The target is a PqqD family protein from Eubacteriales: MKLNSNFITRTVDDTQILVPIGDSGFSGIATGNETAAFIINQLKTDTTPEAILDAMANEYDAPRAVLQADINEILNKLHRIGALDE

The starting design is a 66-residue minibinder: MSEKEVLSVFSSFLNVLKKGGMPDKELQRKFLEAFGEYASKKMLKDFLKKLKKYEGSDAYAILNNR

Predicted structure:
């Protein structure tokens, strides 16, 4: 899975901003926190949910179950706005 | 960024406003910080003029607020 090329991303003051620049079916602006920014950065290359979880577990001192829940929520939201190429 | 991409980015923001939403002032600032340098002076002037027309309310997708 990988971030869709129809979105442009920028991080400002730990806020992740996503804006469609191509035909994605989404019109608006998506924002996220530091966790969303980390996951989106992993998605700039073709990856898997497990690889993202491993990267997060290496970076954050939190229970793996908590990190998995955060990943799942963000991936679902990205999927709904058409931001994922699966 | 190409001029077409810059126009698309700013159009997406304006579509949020047209749908009866206004991003909060912090998001407006962050948007301009992220994308303002790619826009012409005319584009920025037109964009800021349209922002002035709208009252603040949030009309954006939030990925994670936890």
């Amino acid at each position: 899975m990988k971030l869709n090329s129809n979105f442009i991303t920028r991080t400002v003051d730990d806020t992740q901003i996503l804006v469609p620049i191509g035909d994605s079916g989404f019109s608006g602006i998506a924002t996220g926190n530091e966790t969303a920014a980390f996951i989106i950065n992993q998605l700039k290359t073709d990856t898997t949910p497990e690889a993202i979880l491993d990267a997060m577990a290496n970076e954050y001192d939190a229970p793996r179950a908590v990190l998995q829940a955060d990943i799942n929520e963000i991936l679902n939201k990205l999927h709904r706005i058409g931001a994922l190429d699966e | 960024m190409s001029e077409k991409e810059v126009l698309s980015v700013f159009s997406s923001f304006l579509n949020v406003l047209k749908k009866g939403g206004m991003p909060d002032k912090e998001l407006q600032r962050k948007f301009l910080e992220a994308f303002g340098e790619y826009a012409s002076k005319k584009m920025l002037k037109d964009f800021l003029k349209k922002l002035k027309k709208y009252e603040g309310s949030d009309a954006y997708a939030i990925l994670n607020n936890r």

The site centres on the target's strands, which offer the hydrophobic side chains of Ile8, Val12, Ile17, Val19 and Ile29 alongside Arg10 and Thr31, with loops and helices nearby. All the structures and binding effects described here are inferred by computation, and none is measured.

Q: Binder Arg66 ends the chain and has no lasting contact with the target. What does the substitution R66N do?

A: Predicted affinity is essentially unchanged. Asn66 finds no steady partner either, which probably explains the indifference. Elsewhere, binder Glu33 is no longer close to the like-charged target Asp13, to no evident benefit. The starting design remains the running best.

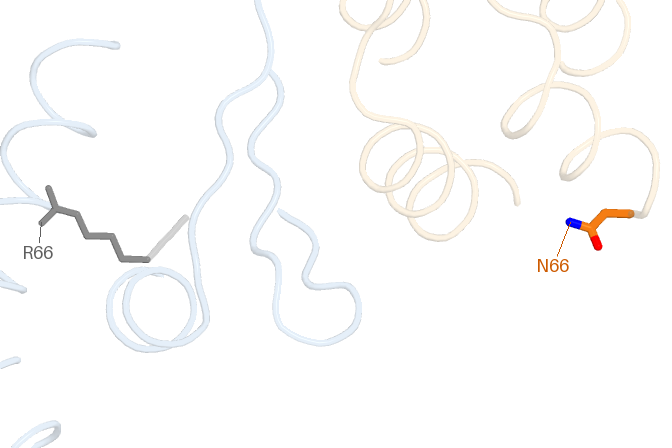
R66N, with the old binder overlaid on the new pose, the old side chain in gray and the new in orange; target residues, blue in close-ups, are too distant to appear here. In every panel, a dashed line is a polar contact in that particular model; a bond that most other predictions lack is treated as absent in the text.

Q: Tyr38, in the binder's second helix, only grazes target Arg10. What happens when Y38G removes its side chain?

A: The variant comes out level in the prediction and is not kept. Gly38 has no steady contact, and the binder shifts. Its Met1, Glu5 and Val9 lose their packing, while its Met22, Phe31 and Leu32 meet target Ser27, Val19 and Ile8, respectively. The gains and losses may cancel.

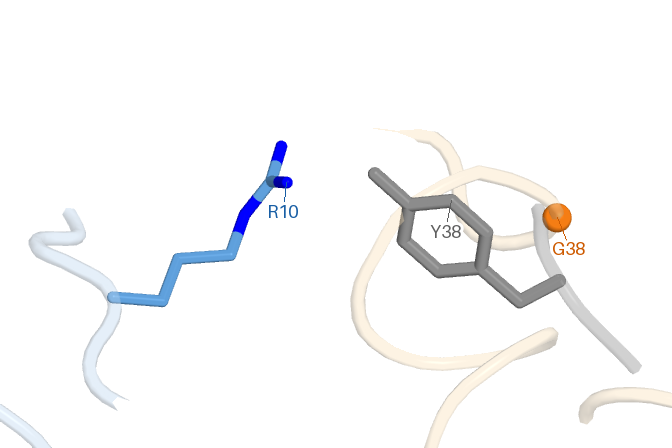
Y38G beside target Arg10.

Q: Ala34, in the same helix, rests against target Arg10. How does A34E, which offers that arginine an opposite charge, fare?

A: It is predicted to impair binding. No reliable bound arrangement emerges, so there is no salt bridge to point to. Perhaps glutamate is too large for the space that alanine occupies.

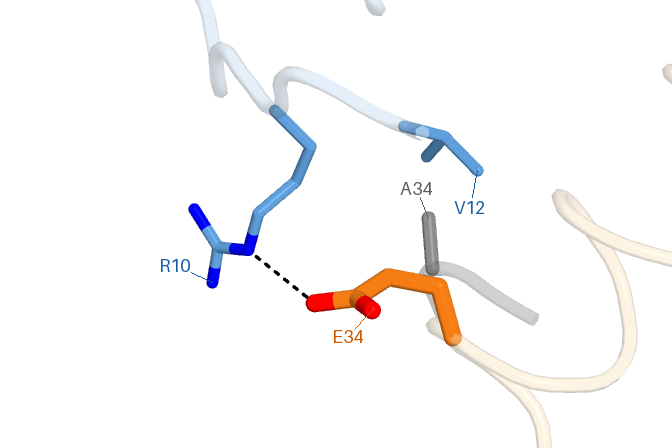
A34E with target Arg10 and Val12.

Q: Binder Lys30, also in the second helix, lies against target Val12 and Thr15 and hydrogen-bonds to the latter. What follows from K30I?

A: Predicted affinity falls, and the binder's placement becomes uncertain. Isoleucine is hydrophobic like the stem of lysine, but its side chain cannot form a hydrogen bond, a plausible source of the loss.

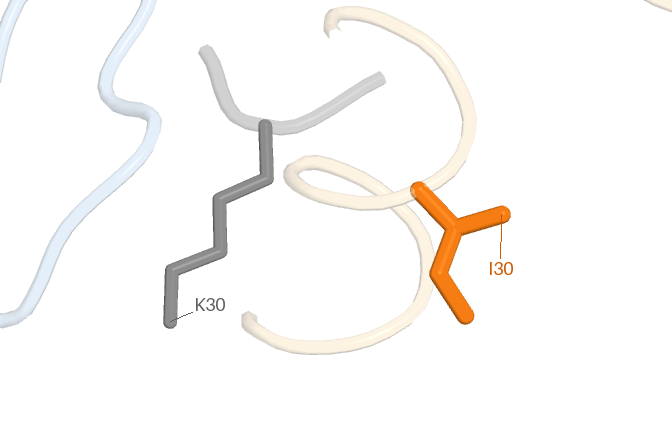
K30I, with the old binder overlaid on the new pose and no target residue near enough to draw.

Q: Ser12, in the binder's first helix, brushes target Val19, Pro20 and Gly28. Where does S12G rank?

A: The predicted effect is neutral. Gly12 lightly touches target Gly28 and Ile29, and binder Phe31 loses its contact with Ile29. The serine seems to contribute little, and the running best stays as it is.

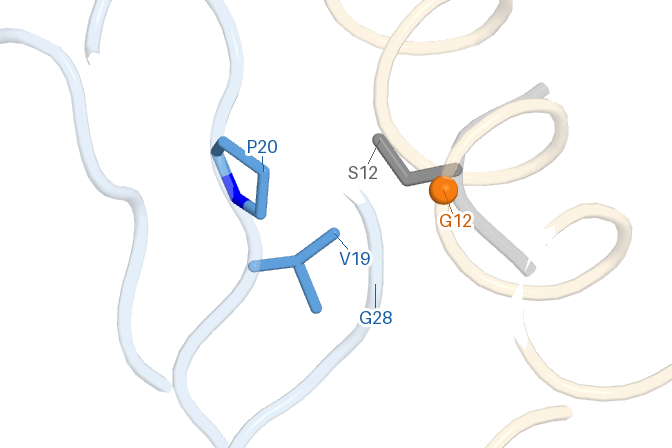
S12G with target Val19, Pro20 and Gly28.

Q: Glu33, in the binder's second helix, leans on target Val12 and sits near the negative charge of target Asp13. What does the uncharged replacement E33L do?

A: This variant is expected to be a weaker binder, and it has no dependable pose. Removing a like charge while offering valine a hydrophobic partner looks reasonable, so the contacts do not explain the result.

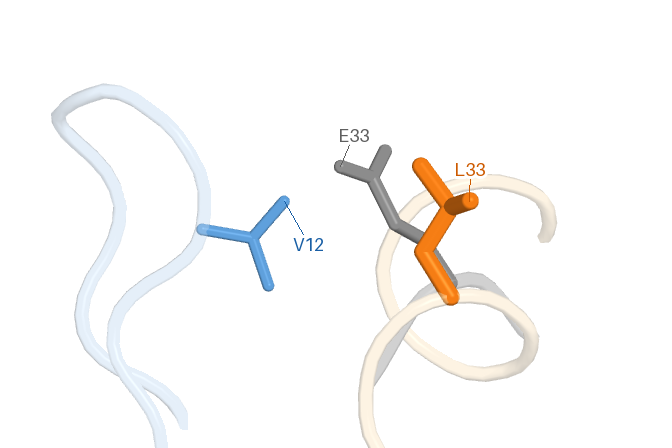
E33L beside target Val12.

Q: Phe35, further along that helix, sets its ring against target Ile8, Arg10 and Val19. How does the smaller side chain of F35V compare?

A: Predicted affinity rises sharply, and this variant becomes the running best. Val35 still touches target Val19, and its backbone hydrogen-bonds to Arg10. The pose shifts: binder Met1, Glu5 and Val9 lose their packing, Phe13 reaches target Gly28, and Met22 and Gln28 reach target Ser27. Removing the bulky ring may let the helix settle more favorably against the strands. Y38G makes some of the same exchanges without a gain, so those alone are unlikely to be the cause.

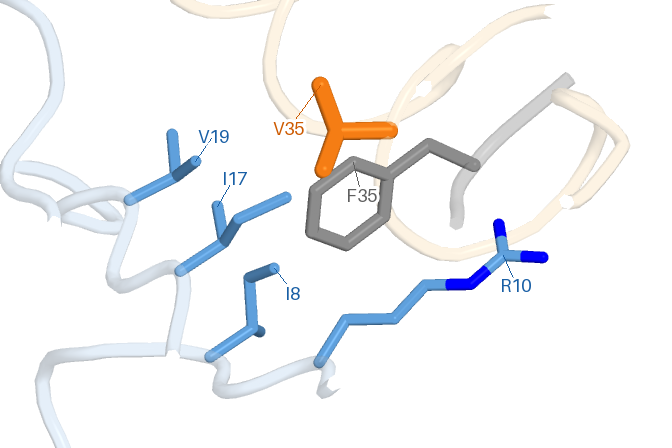
F35V among target Ile8, Arg10, Ile17 and Val19.

Q: With Val35 in place, Leu63 in the binder's C-terminal loop touches target Leu18, Ala30, Thr31 and Lys77, and pairs with Thr31 backbone to backbone. What is the effect of L63K?

A: The predicted effect is strongly negative, with no well-defined complex. The leucine sits between strand and helix residues of the target, where burying a charge is probably costly. Target Lys77 could add repulsion.

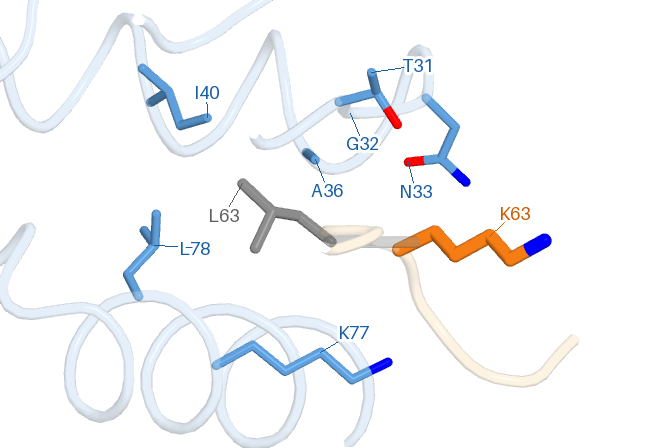
L63K amid target residues including Thr31, Ala36, Ile40, Lys77 and Leu78.

Q: Tyr60, on the binder's strand, lies over target Ile29 and Thr31 and hydrogen-bonds to Thr31. What does Y60D bring?

A: It comes out far behind in the prediction, and the binder cannot be placed reliably. A short, charged aspartate is presumably a poor substitute for a broad ring covering isoleucine.

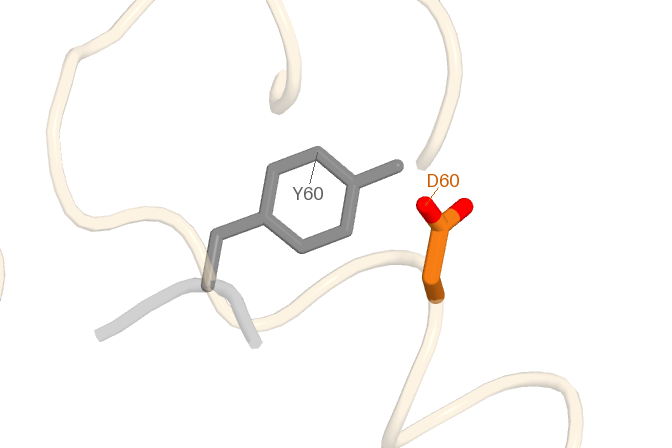
Y60D, with the old binder superimposed on the new pose and no target residue in drawing range.

Q: Phe31, in the binder's second helix, contacts target Val19 and Ile29. How does F31D fare?

A: Predicted affinity drops steeply, and no trustworthy pose remains. Both partners have purely hydrocarbon side chains, so aspartate would likely give up its water with nothing to compensate, while the ring's packing is lost.

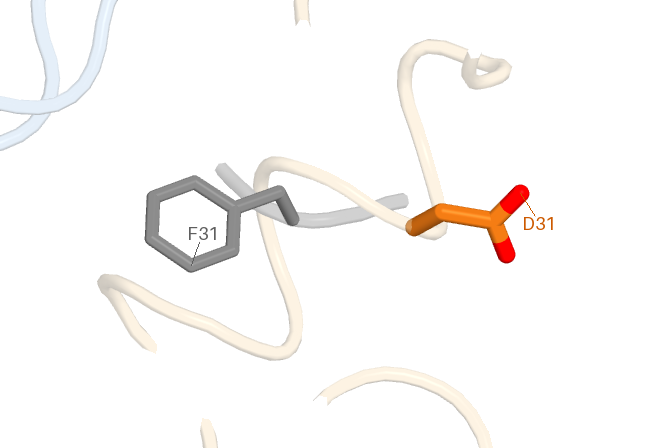
F31D, with the old binder laid over the new pose and no target residue close enough to show.

Q: Leu44, in the binder's third helix, sits against target Arg10 and Val12. What happens with L44V, which stays hydrophobic but is a carbon smaller?

A: The substitution is predicted to impair binding severely, leaving the docking uncertain. Valine may fall short of leucine's partners, and its branching next to the backbone is generally less suited to a helix.

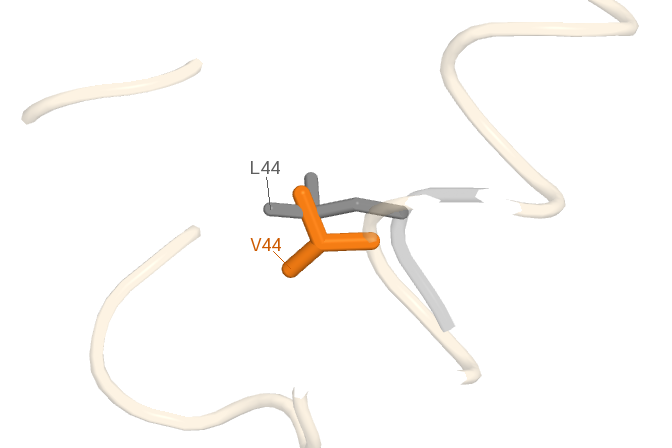
L44V, with the old binder overlaid on the new pose and the target too distant to draw.

Q: Binder Tyr60 combines ring packing on target Ile29 and Thr31 with a hydrogen bond to Thr31. Where does another polar ring, Y60H, land?

A: It comes out behind in the prediction, though by less than Y60D. His60 keeps the Ile29 contact and the hydrogen bond but loses the packing against Thr31. Together, the two variants suggest that the ring's surface matters beyond its ability to hydrogen-bond.

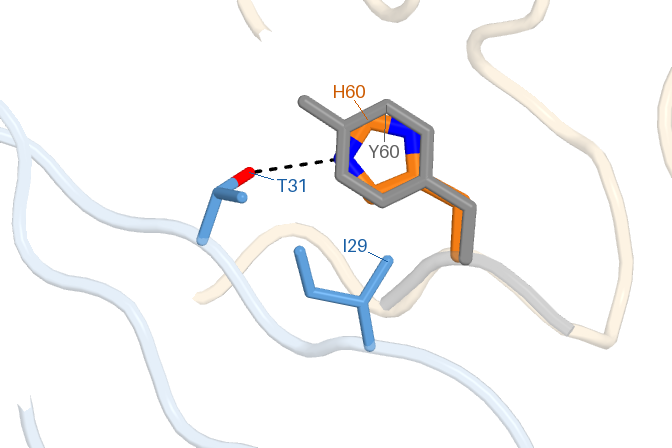
Y60H with target Ile29 and Thr31.

Q: In the running best, the binder's terminal Arg66 skims target Glu73. What does R66K do?

A: Predicted affinity holds about steady, and arginine is retained. Lys66 instead brushes target Asn33. As with R66N, the residue seems too loosely engaged for its identity to matter much.

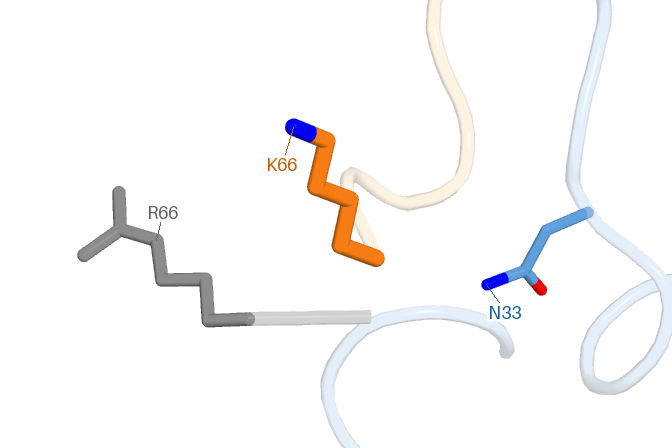
R66K near target Asn33, with the old binder overlaid on the new pose.

Q: Binder Leu63 has target Lys77 among its neighbors, along with Leu18, Ala30 and Thr31. How does a negative charge, L63D, fare there?

A: The variant is expected to be a much weaker binder and has no credible pose. Since both charges do badly here, repulsion from Lys77 cannot be the whole explanation. The simpler inference is that this spot needs a hydrophobic occupant.

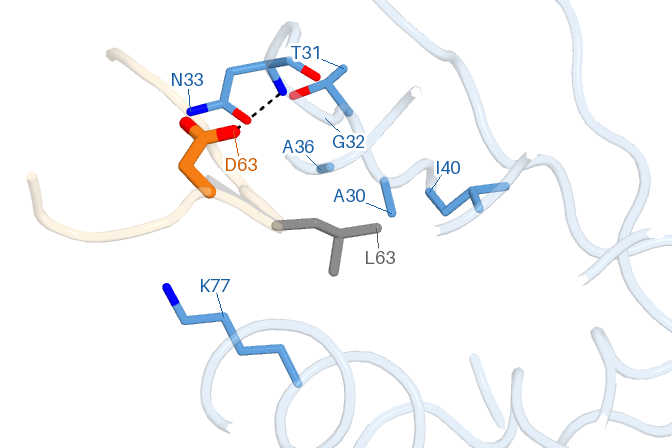
L63D amid target residues including Ala30, Thr31, Ala36, Ile40 and Lys77.

Q: Gln28, in the binder's second helix, lies along target loop residues Ser27 and Gly28 and hydrogen-bonds to the glycine's backbone. What comes of Q28S?

A: The predicted effect is large and negative, and the complex is left ill-defined. Serine is also polar, but it is probably too short to reach the backbone that glutamine engages.

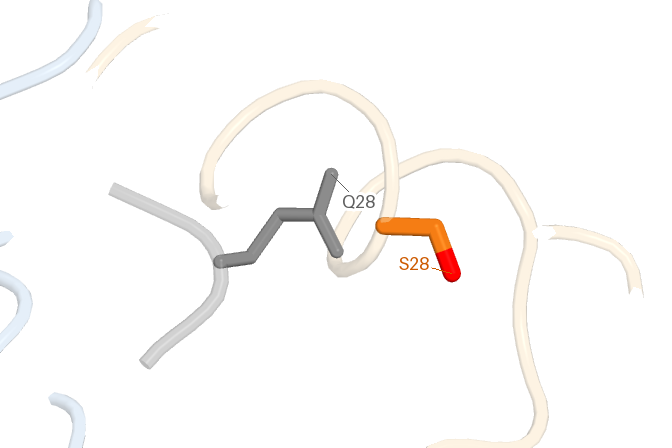
Q28S, with the old binder superimposed on the new pose and no target residue near enough to appear.

Q: Leu32, a turn further along that helix, touches target Ile8, Val19 and Ile21. What happens when L32A trims it to a methyl group?

A: This is predicted to improve binding, and the variant becomes the running best. Ala32 keeps only the Ile21 contact, while binder Val35 now meets target Ile8. The leucine may have been crowding the patch, so a residue with many contacts need not be the best fit.

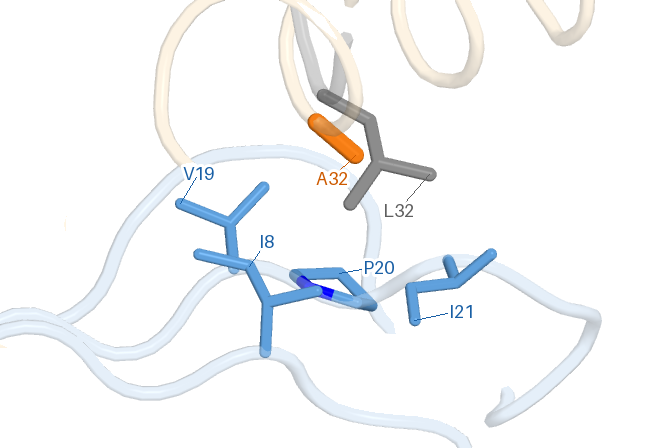
L32A with target Ile8, Val19, Pro20 and Ile21.

Q: Ala61, on the binder's strand, touches target Phe26 and Ala30, and its backbone hydrogen-bonds to those of Ile29 and Thr31. How does the bulkier A61I compare?

A: It roughly ties in the prediction and is not carried forward. Ile61 keeps the same partners. Binder Leu44 gains target Ile17, while binder Val35 and Lys45 lose their packing with Val19 and Asp13, respectively. The backbone pairing, which either residue supplies, may be this position's main contribution.

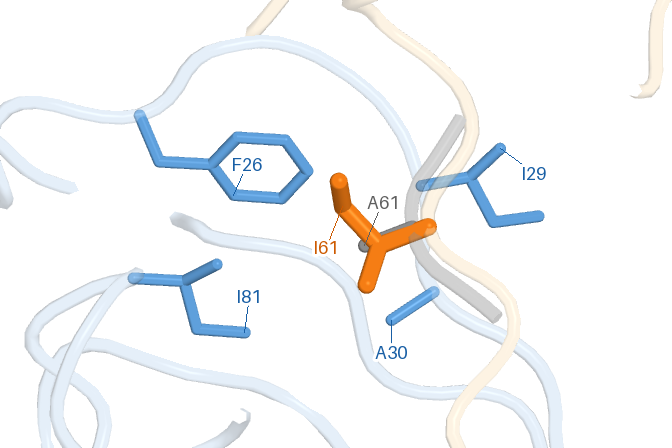
A61I with target Phe26, Ile29, Ala30 and Ile81.

The best design overall carries F35V and L32A and is expected to be a far stronger binder than the start: MSEKEVLSVFSSFLNVLKKGGMPDKELQRKFAEAVGEYASKKMLKDFLKKLKKYEGSDAYAILNNR

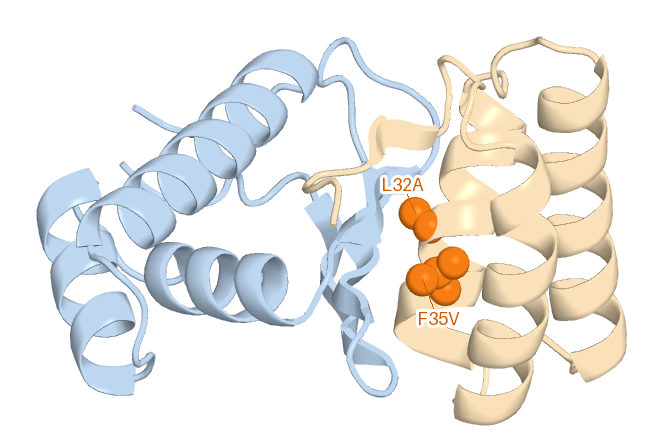
The whole final complex, with the target in pale blue, the binder in pale orange, and the side chains from L32A and F35V as orange spheres.

In this confidently modelled complex, the binder's second helix lies on the target's hydrophobic strands. The predictions favor a mix of sizes along it: the ring of Phe31 over target Val19 and Ile29, a small Ala32 by target Ile21, and a compact Val35 against target Ile8 and Val19. They also favor the long, polar Gln28, which reaches the backbones of target Pro20 and Gly28. On the third helix, leucine is preferred to valine at position 44, facing target Arg10 and Val12. Binder Lys41 and Lys45 form salt bridges with target Asp13, though no variant tests them.

Toward its C-terminus, the binder pairs backbone to backbone with target Ile29 and Thr31. Here the predictions favor a large aromatic Tyr60 and a hydrophobic Leu63, which reaches target Ala36 and Leu78, while positions 61 and 66 tolerate the changes tried. They argue against charges at binder positions 31, 60 and 63, shorter side chains at 28 and 44, and extra bulk at 32 and 35.